# Substitutions in an antibody Fv directed at UPF0102 protein CHU_0465

## The starting interface

The starting design is an antibody Fv modelled against the UPF0102 protein CHU_0465 from Cytophaga, where it lies across strands of the target and their flanking helices. All structures and outcomes here are computed, and none of these antibodies has been made or assayed.

Target sequence: MEHIQKGIAGEQKACAFLEQQGYKIIEKNLRIGKGEIDLIAVHNNCMCFIEVKYRKHNRYGFPEEFVTQKKLLKIQETAEAYIYTVNWQGRIRFDVVAITGEELPVHLMDVTL

Starting design: VH: EVQLEQSGAELMKPGASVKISCKATGYDYTDHYLEWIKQRPGHSLEWIGEIGVGKGYIYYNEKVKGKVTFTADASSNTAYMQLSSLTSEDSAVYYCARYTVSSSYWGQGTTLTVSS VL: DIELTQSPATLSVTPGDSVSLSCRASQSVDPFLHWYQQKSHESPRLLIKYATQLESGIPSRFSGSGSGTDFTLSINSVETEDFGVYFCQQRFGTPPTFGGGTKLDIK

Here is the predicted structure of the unmutated complex.
Amino acid sequence: MEHIQKGIAGEQKACAFLEQQGYKIIEKNLRIGKGEIDLIAVHNNCMCFIEVKYRKHNRYGFPEEFVTQKKLLKIQETAEAYIYTVNWQGRIRFDVVAITGEELPVHLMDVTL
Amino acid sequence: EVQLEQSGAELMKPGASVKISCKATGYDYTDHYLEWIKQRPGHSLEWIGEIGVGKGYIYYNEKVKGKVTFTADASSNTAYMQLSSLTSEDSAVYYCARYTVSSSYWGQGTTLTVSS
Amino acid sequence: DIELTQSPATLSVTPGDSVSLSCRASQSVDPFLHWYQQKSHESPRLLIKYATQLESGIPSRFSGSGSGTDFTLSINSVETEDFGVYFCQQRFGTPPTFGGGTKLDIK
Repeated sequence: MEHIQKGIAGEQKACAFLEQQGYKIIEKNLRIGKGEIDLIAVHNNCMCFIEVKYRKHNRYGFPEEFVTQKKLLKIQETAEAYIYTVNWQGRIRFDVVAITGEELPVHLMDVTL
Repeated sequence: EVQLEQSGAELMKPGASVKISCKATGYDYTDHYLEWIKQRPGHSLEWIGEIGVGKGYIYYNEKVKGKVTFTADASSNTAYMQLSSLTSEDSAVYYCARYTVSSSYWGQGTTLTVSS
Repeated sequence: DIELTQSPATLSVTPGDSVSLSCRASQSVDPFLHWYQQKSHESPRLLIKYATQLESGIPSRFSGSGSGTDFTLSINSVETEDFGVYFCQQRFGTPPTFGGGTKLDIK
């Protein structure tokens, strides 16, 4: 992979993985104000706000270590704005999908505290 | 102000290839996804696919697999769609568009005519 | 792919009439249903997003309603500039798809 490592493999793999699991991808690279959300998907009337992480190697830490409380709060603010904008009435959830090289994606559901 | 300006009409022979451009002004292509849509005369709109340059995302509708290739040139803020092995079924108006939660912007369309 | 069926195919009206255009989805897409207008020789223009929300700059005589699989675009007191083709679009998953369109003609 000569230079496209910013998210080509990560986001495309995450979308394919989630679609295979029955998720409907609603938004990619959402931006509202200063907030950003990598993916928004719906599954079983639950809207999932998804952070995609791409790592070269699977190390002893899990992708959750990347999600600070400050980042979680920003994601929640952005999600609230989106929910209001589309008038979503169903359940919501915050997830991480981690991509490590050629391994199967790891889907960490419900990562809020 | 966001504007999408497409290249002009093309008259092509069967079997050839053509590249249609879409130049954006008023925003950075690397921050947004750009979509391509086909409309044959007397038919509805068909989504061809999308490119997210800053995220390295490319998705082609399964119906056009092998027909189209998306590229972009960040230095000129221009996206391209190449159609290969042209047939009369490729004769259509092609649009580029930018969809966001807050807005929808469309290019003016590029008419492609493929005839013997 | 999620199919969208629009009816009627053509609707002939006189300016001042009020009309409703139907869009039915093969499965629930709520609220990810959008409406576009396309005039002759022009690109599509977004009118209604997320089933009910009027796009900025669109006259208030346009409104959207419906939920689940059944959606309606309403035009209160049609004006001459409203004649053209109207498409619904769903963006519930990939690929987005469009309905076949309803042509609004002058009687």

Residues are numbered sequentially along each chain, not by an antibody scheme. The heavy chain supplies much of the polar contact: its E50 and D31 form salt bridges with target K28 and R31, respectively, and its Y33 hydrogen-bonds to target E11. Light-chain P31, F32, Y50 and F92 cover a largely hydrophobic surface that includes target I26, V42, V86 and W88. Each variant is built from and compared with the reference, meaning the best design so far.

## CDR-H2 and the light-chain loops

Heavy-chain E50D with light-chain R91W is predicted to be strongly deleterious. In the reference, E50 pairs with target K28, while R91 only grazes target I26. The variant cannot be placed reliably on the target. Aspartate may be too short to keep the salt bridge, or tryptophan too bulky for its site.

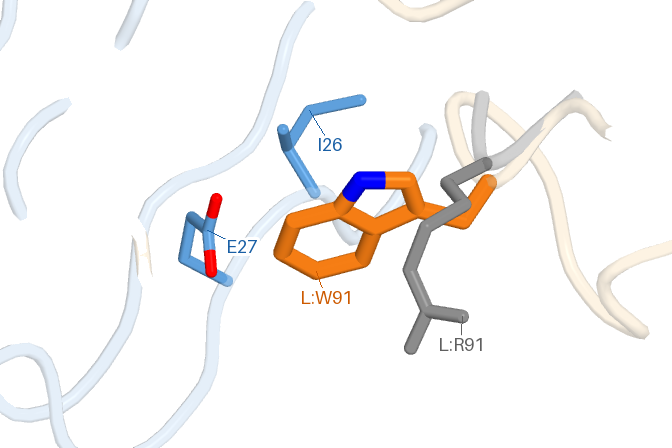
Light-chain R91W overlaid on the reference pose near target I26 and E27, with the old side chain gray, the new one orange and target residues blue. Here and below, any dashes link polar atoms that lie close in one sampled model; the description keeps to bonds found in a majority of the models.

A variant combining heavy-chain K55M with light-chain Y50I, R91V and F92V ranks far worse. Before substitution, K55 rests against target N29, Y50 hydrogen-bonds to target E27 and touches V86, and F92 covers target K24, I26 and V42. No dependable binding mode emerges, plausibly because smaller aliphatic groups cannot fill the space of the two rings.

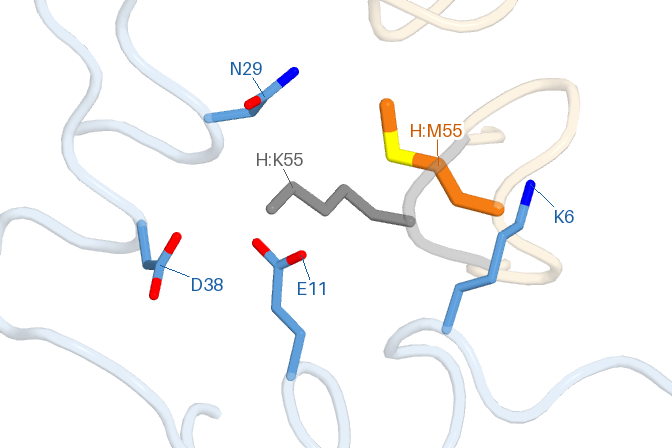
Heavy-chain K55M on the reference pose, with target K6, E11, N29 and D38.

Pairing heavy-chain K55E with light-chain Q27L is expected to reduce affinity sharply. K55 contacts target N29, and Q27 scarcely reaches target K24. The variant's placement is uncertain. Charge reversal near target E11 and D38 could contribute, but the modest original contacts do not explain so large an effect.

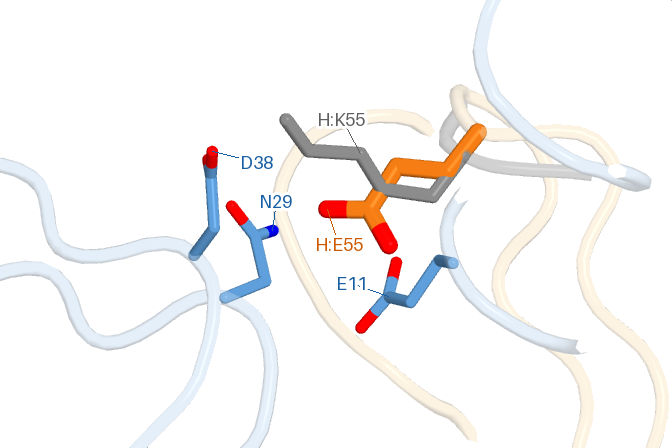
Heavy-chain K55E on the reference pose, near target E11, N29 and D38.

Heavy-chain I58T with light-chain P31A ranks better and becomes the reference. T58 keeps the hydrogen bond to target Q12, which is made through the binder's backbone. A31 gives up proline's contacts with target V86 and W88, while light-chain D30 and Y50 gain contacts with target W88 and T85, respectively. Heavy-chain Y57 loses touch with target K28. The benefit may reflect resettling of the loops, and neither substitution can be credited alone.

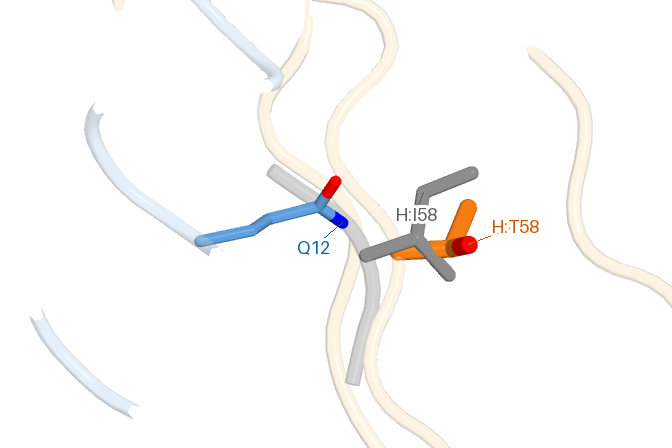
Heavy-chain I58T beside target Q12.

## Contacts around target I26, E27 and K28

Light-chain F32G and Y50W together are far inferior by the score. In the reference, F32 lies against target I26 and V42, and Y50 contacts target E27, T85 and V86. The new contacts cannot be assigned, but glycine removes a hydrophobic ring, and tryptophan adds bulk while lacking the tyrosine hydroxyl.

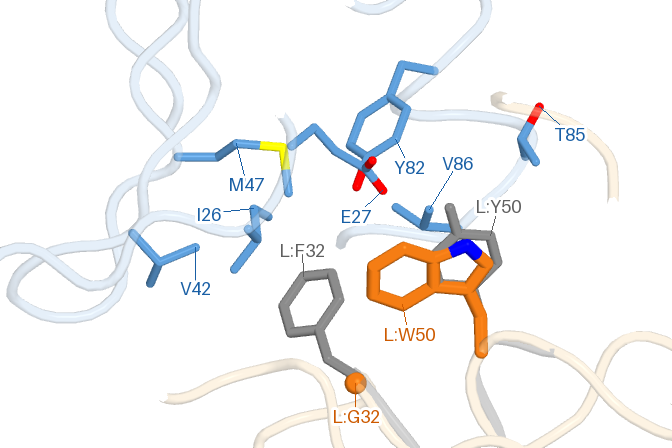
Light-chain Y50W and F32G on the reference pose, with target I26, E27, V42, M47, Y82, T85 and V86.

The heavy-chain pair E50Q and T58Y is predicted to be highly deleterious. These positions engage target K28 and Q12 in the reference, whereas the variant has no well-defined orientation. Glutamine lacks the charge needed for the salt bridge, a plausible cause, although the large tyrosine may also interfere.

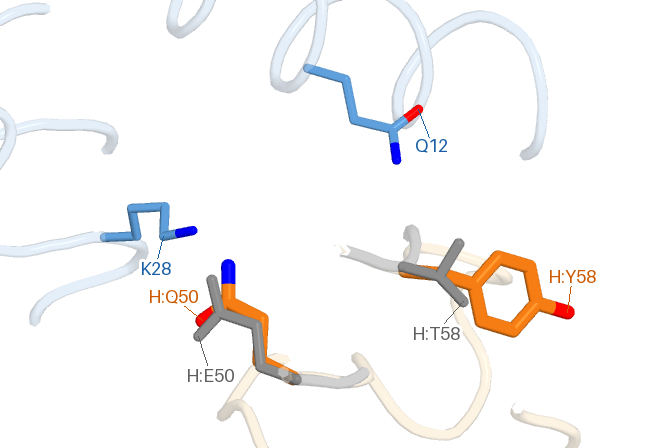
Heavy-chain E50Q and T58Y on the reference pose, near target Q12 and K28.

With light-chain Y50R and F92R, the design ranks far worse. Rings that covered target V86, I26 and V42 give way to flexible cations, and the modelled complex becomes unreliable. Charged groups probably suit this nonpolar surface poorly, especially beside target K24.

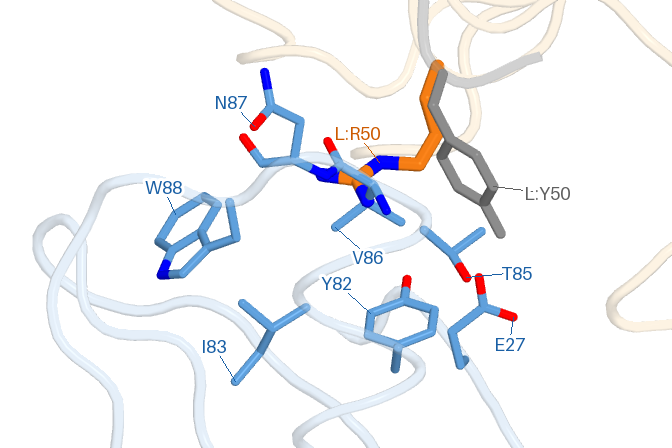
Light-chain Y50R on the reference pose, with target residues including E27, T85, V86 and W88.

A large reduction in affinity is expected from light-chain Y50D with R91L. Y50 spans target E27, T85 and V86, while R91 merely brushes target I25 and I26. The variant finds no convincing fit. Aspartate would offer less nonpolar surface and might repel target E27.

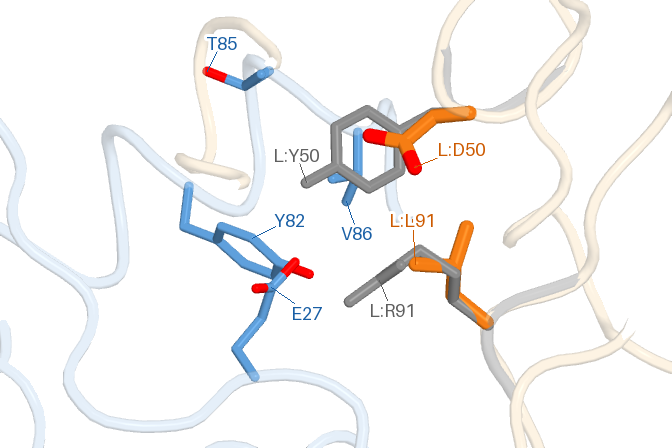
Light-chain Y50D and R91L on the reference pose, near target E27, Y82, T85 and V86.

## Loop positions with little target contact

Heavy-chain G52S and Y99H, combined with light-chain A31P and P96K, rank far worse. Of the original residues, only Y99 reaches the target, lightly, at E27. The variant's binding mode is unresolved, and the contacts do not account for the loss. The starting design accommodates light-chain P31, so the other substitutions or their combination are likelier causes.

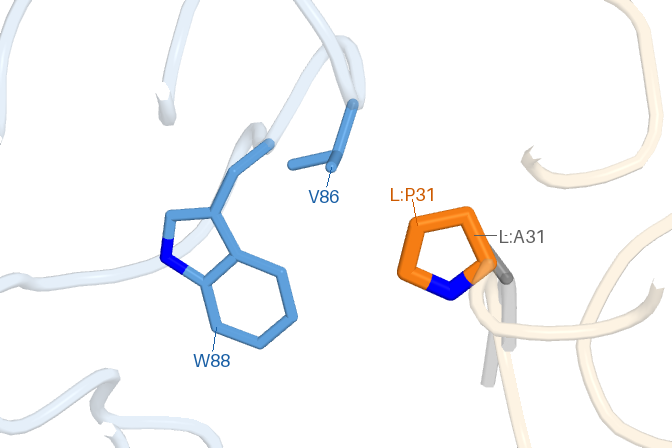
Light-chain A31P on the reference pose, beside target V86 and W88.

Light-chain A31I with T94S is predicted to be beneficial, and both are carried forward. Unlike alanine, I31 settles against target V86 and W88, a natural setting for a branched hydrophobic group. S94 remains in marginal contact with target E19. Backbone-mediated hydrogen bonds appear between heavy-chain D31 and target N29, and between light-chain Q53 and target V86. Meanwhile, light-chain Y50 loses its bond to target E27 and its contact with target T85, and light-chain G93 loses its backbone bond to target I25. The new interactions apparently outweigh these losses.

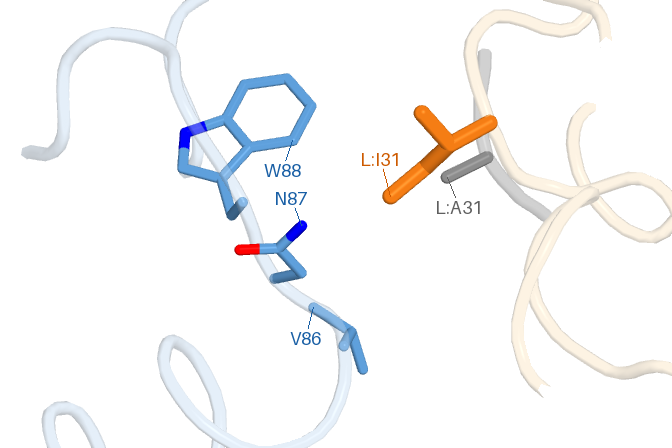
Light-chain A31I with target V86, N87 and W88.

## The light-chain aromatic residues

Heavy-chain G56S with light-chain F92Y is markedly inferior by the score. G56 has no persistent target contact, whereas F92 sits on target K24, I26 and V42. The variant's contacts are uncertain. The added hydroxyl may be hard to bury, or the heavy-chain loop may need glycine's flexibility.

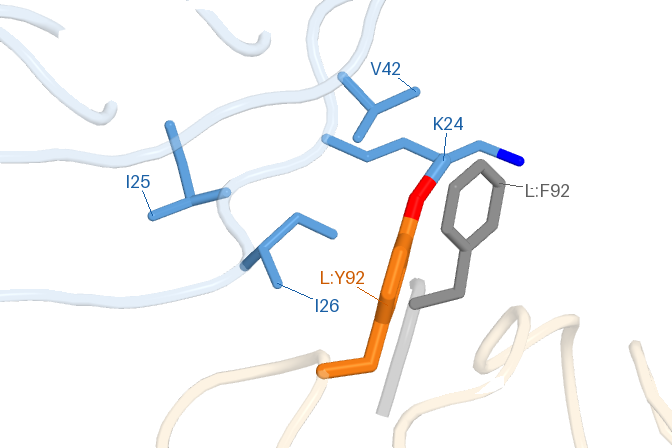
Light-chain F92Y with target K24, I25, I26 and V42.

Introducing light-chain Y50R and R91G is expected to reduce affinity greatly. In this reference, Y50 leans on target V86 and R91 skims target I26, and no trustworthy arrangement replaces these contacts. Since the bond from Y50 to target E27 is already absent, loss of the ring or a loosened CDR-L3 is a more plausible explanation.

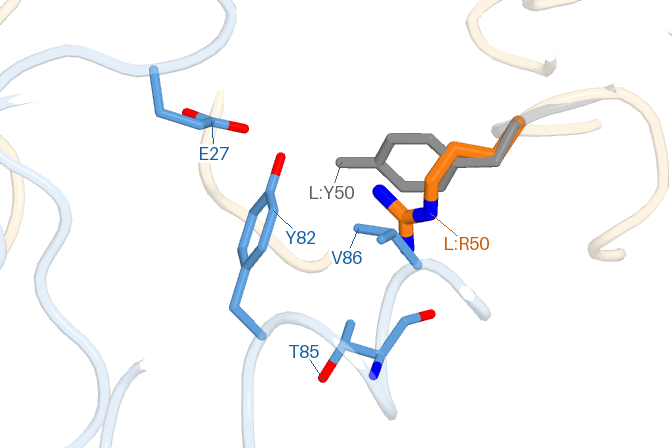
Light-chain Y50R on the reference pose, near target E27, Y82, T85 and V86.

The variant carrying heavy-chain K55I and light-chain F32M ranks far worse. K55 now only grazes target I8 and N29, but F32 nestles among target I26, V42 and W88. The variant cannot be positioned with confidence. Flexible methionine may be a poor stand-in for a flat ring, though removing the lysine could also matter.

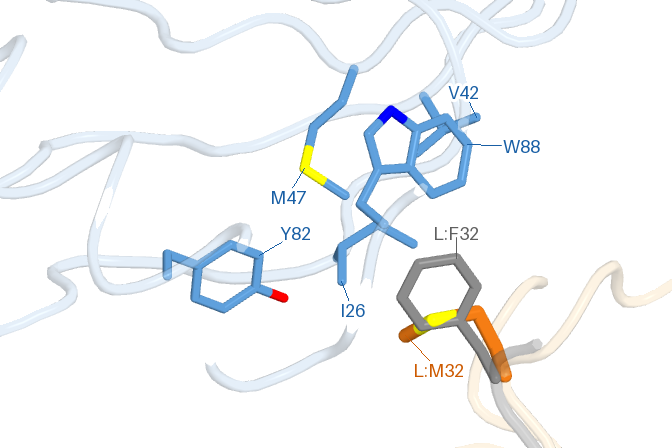
Light-chain F32M on the reference pose, among target I26, V42, M47, Y82 and W88.

Light-chain F32S plus F92Y is predicted to be severely deleterious. Both phenylalanines cover target I26 and V42, and without them the binding mode is poorly defined. Each substitution brings a hydroxyl to this hydrophobic patch, and serine probably leaves a gap as well.

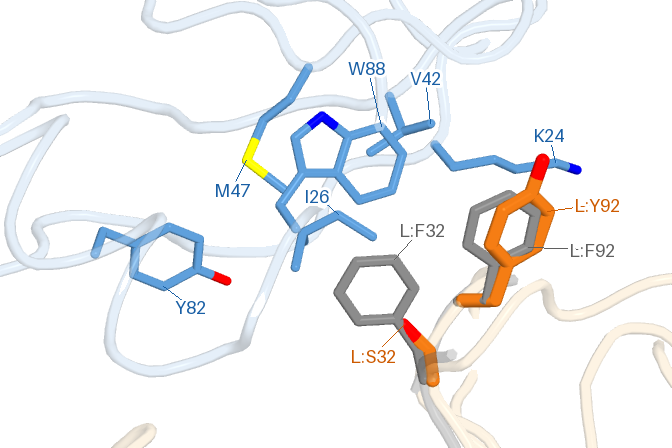
Light-chain F92Y and F32S on the reference pose, with target K24, I26, V42, M47, Y82 and W88.

By the score, light-chain Y50I with F92H is far inferior. The substitutions replace the ring against target V86 and the ring over target K24, I26 and V42, leaving no reliable complex. Isoleucine may have an unsuitable shape, and histidine may be too small and polar.

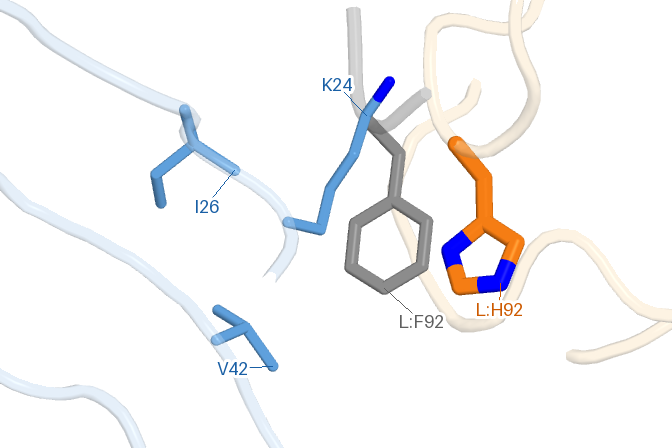
Light-chain F92H beside target K24, I26 and V42.

## The heavy-chain loops and CDR-L3

Heavy-chain L34M, G52N and S103D with light-chain P96R are expected to enhance affinity, and this variant becomes the reference. Where proline made no steady contact, R96 hydrogen-bonds to the backbone of target I25 and I26, despite the nearby positive charge of target K28. N52 just reaches target N29, while M34 and D103, like their predecessors, have no lasting target contact. Heavy-chain Y29 replaces D31 in packing against target R31, heavy-chain D31 gains a hydrogen bond to target N29, and heavy-chain V101 meets target I32.

Arginine's ability to donate hydrogen bonds to neighbouring backbone carbonyls is an attractive explanation, but its effect is not isolated. The earlier variant with lysine here ranks far worse, which suggests that positive charge alone does not ensure a gain.

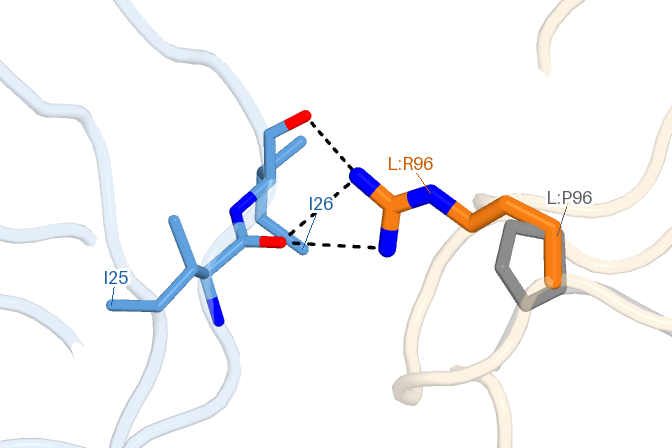
Light-chain P96R with target I25 and I26.

Heavy-chain N52S with T58V is predicted to be neutral, so the reference stands. S52 loses the faint contact with target N29, while V58 retains the backbone bond to target Q12, as isoleucine and threonine do. The heavy-chain Y29 contact with target R31 and the heavy-chain D31 bond to target N29 disappear at little apparent net cost.

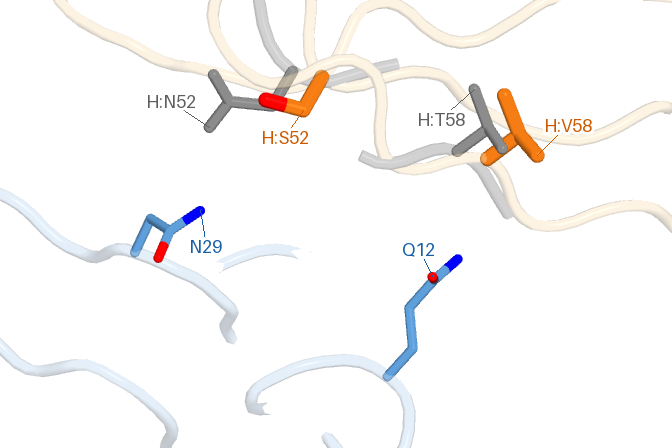
Heavy-chain T58V and N52S with target Q12 and N29.

Heavy-chain Y29E with light-chain S94H ranks about level with the reference and is not retained. E29 still lies against target R31, and H94 rests on target I25, whereas serine only brushed target E19. Heavy-chain D31 also gains a salt bridge with target R31. These added contacts bring no clear predicted benefit.

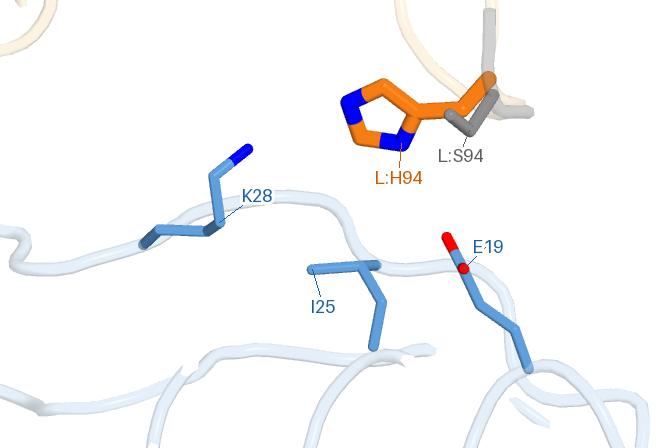
Light-chain S94H with target E19, I25 and K28.

## The complete interface

The best design carries heavy-chain L34M, G52N, I58T and S103D and light-chain P31I, T94S and P96R. It ranks far better than the starting design, and its interface is predicted with confidence.

Final design: VH: EVQLEQSGAELMKPGASVKISCKATGYDYTDHYMEWIKQRPGHSLEWIGEINVGKGYTYYNEKVKGKVTFTADASSNTAYMQLSSLTSEDSAVYYCARYTVSDSYWGQGTTLTVSS VL: DIELTQSPATLSVTPGDSVSLSCRASQSVDIFLHWYQQKSHESPRLLIKYATQLESGIPSRFSGSGSGTDFTLSINSVETEDFGVYFCQQRFGSPRTFGGGTKLDIK

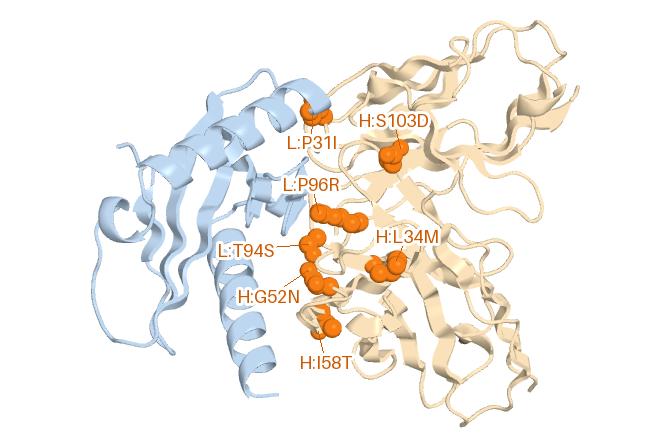
The final complex, with the target pale blue, the binder pale orange and side chains that differ from the start as orange spheres.

The predictions favor a hydrophobic light-chain surface over target I26, V42, M47, V86 and W88, with phenylalanine at positions 32 and 92, tyrosine at 50 and isoleucine at 31. Beside it, they favor light-chain R96 bonded to the backbone of target I25 and I26. On the heavy chain, the preferred arrangement has E50 paired with target K28, tyrosines 33, 57 and 59 around target E11, and V101 against target I32, Y82 and T85. Heavy-chain position 58 reaches target Q12 through its backbone and accommodates the β-branched residues isoleucine, threonine and valine.

The predictions argue against shortening or neutralizing heavy-chain E50, and against replacing light-chain F32, Y50 or F92, even with other aromatics. Every variant that alters heavy-chain K55 or light-chain R91 also ranks far worse, despite their sparse contacts. Because all substitutions occur in combinations, these preferences are inferences about each position. Taken together, they favor keeping the aromatic patch and the salt bridge to target K28 intact while adding contacts from nearby loop positions.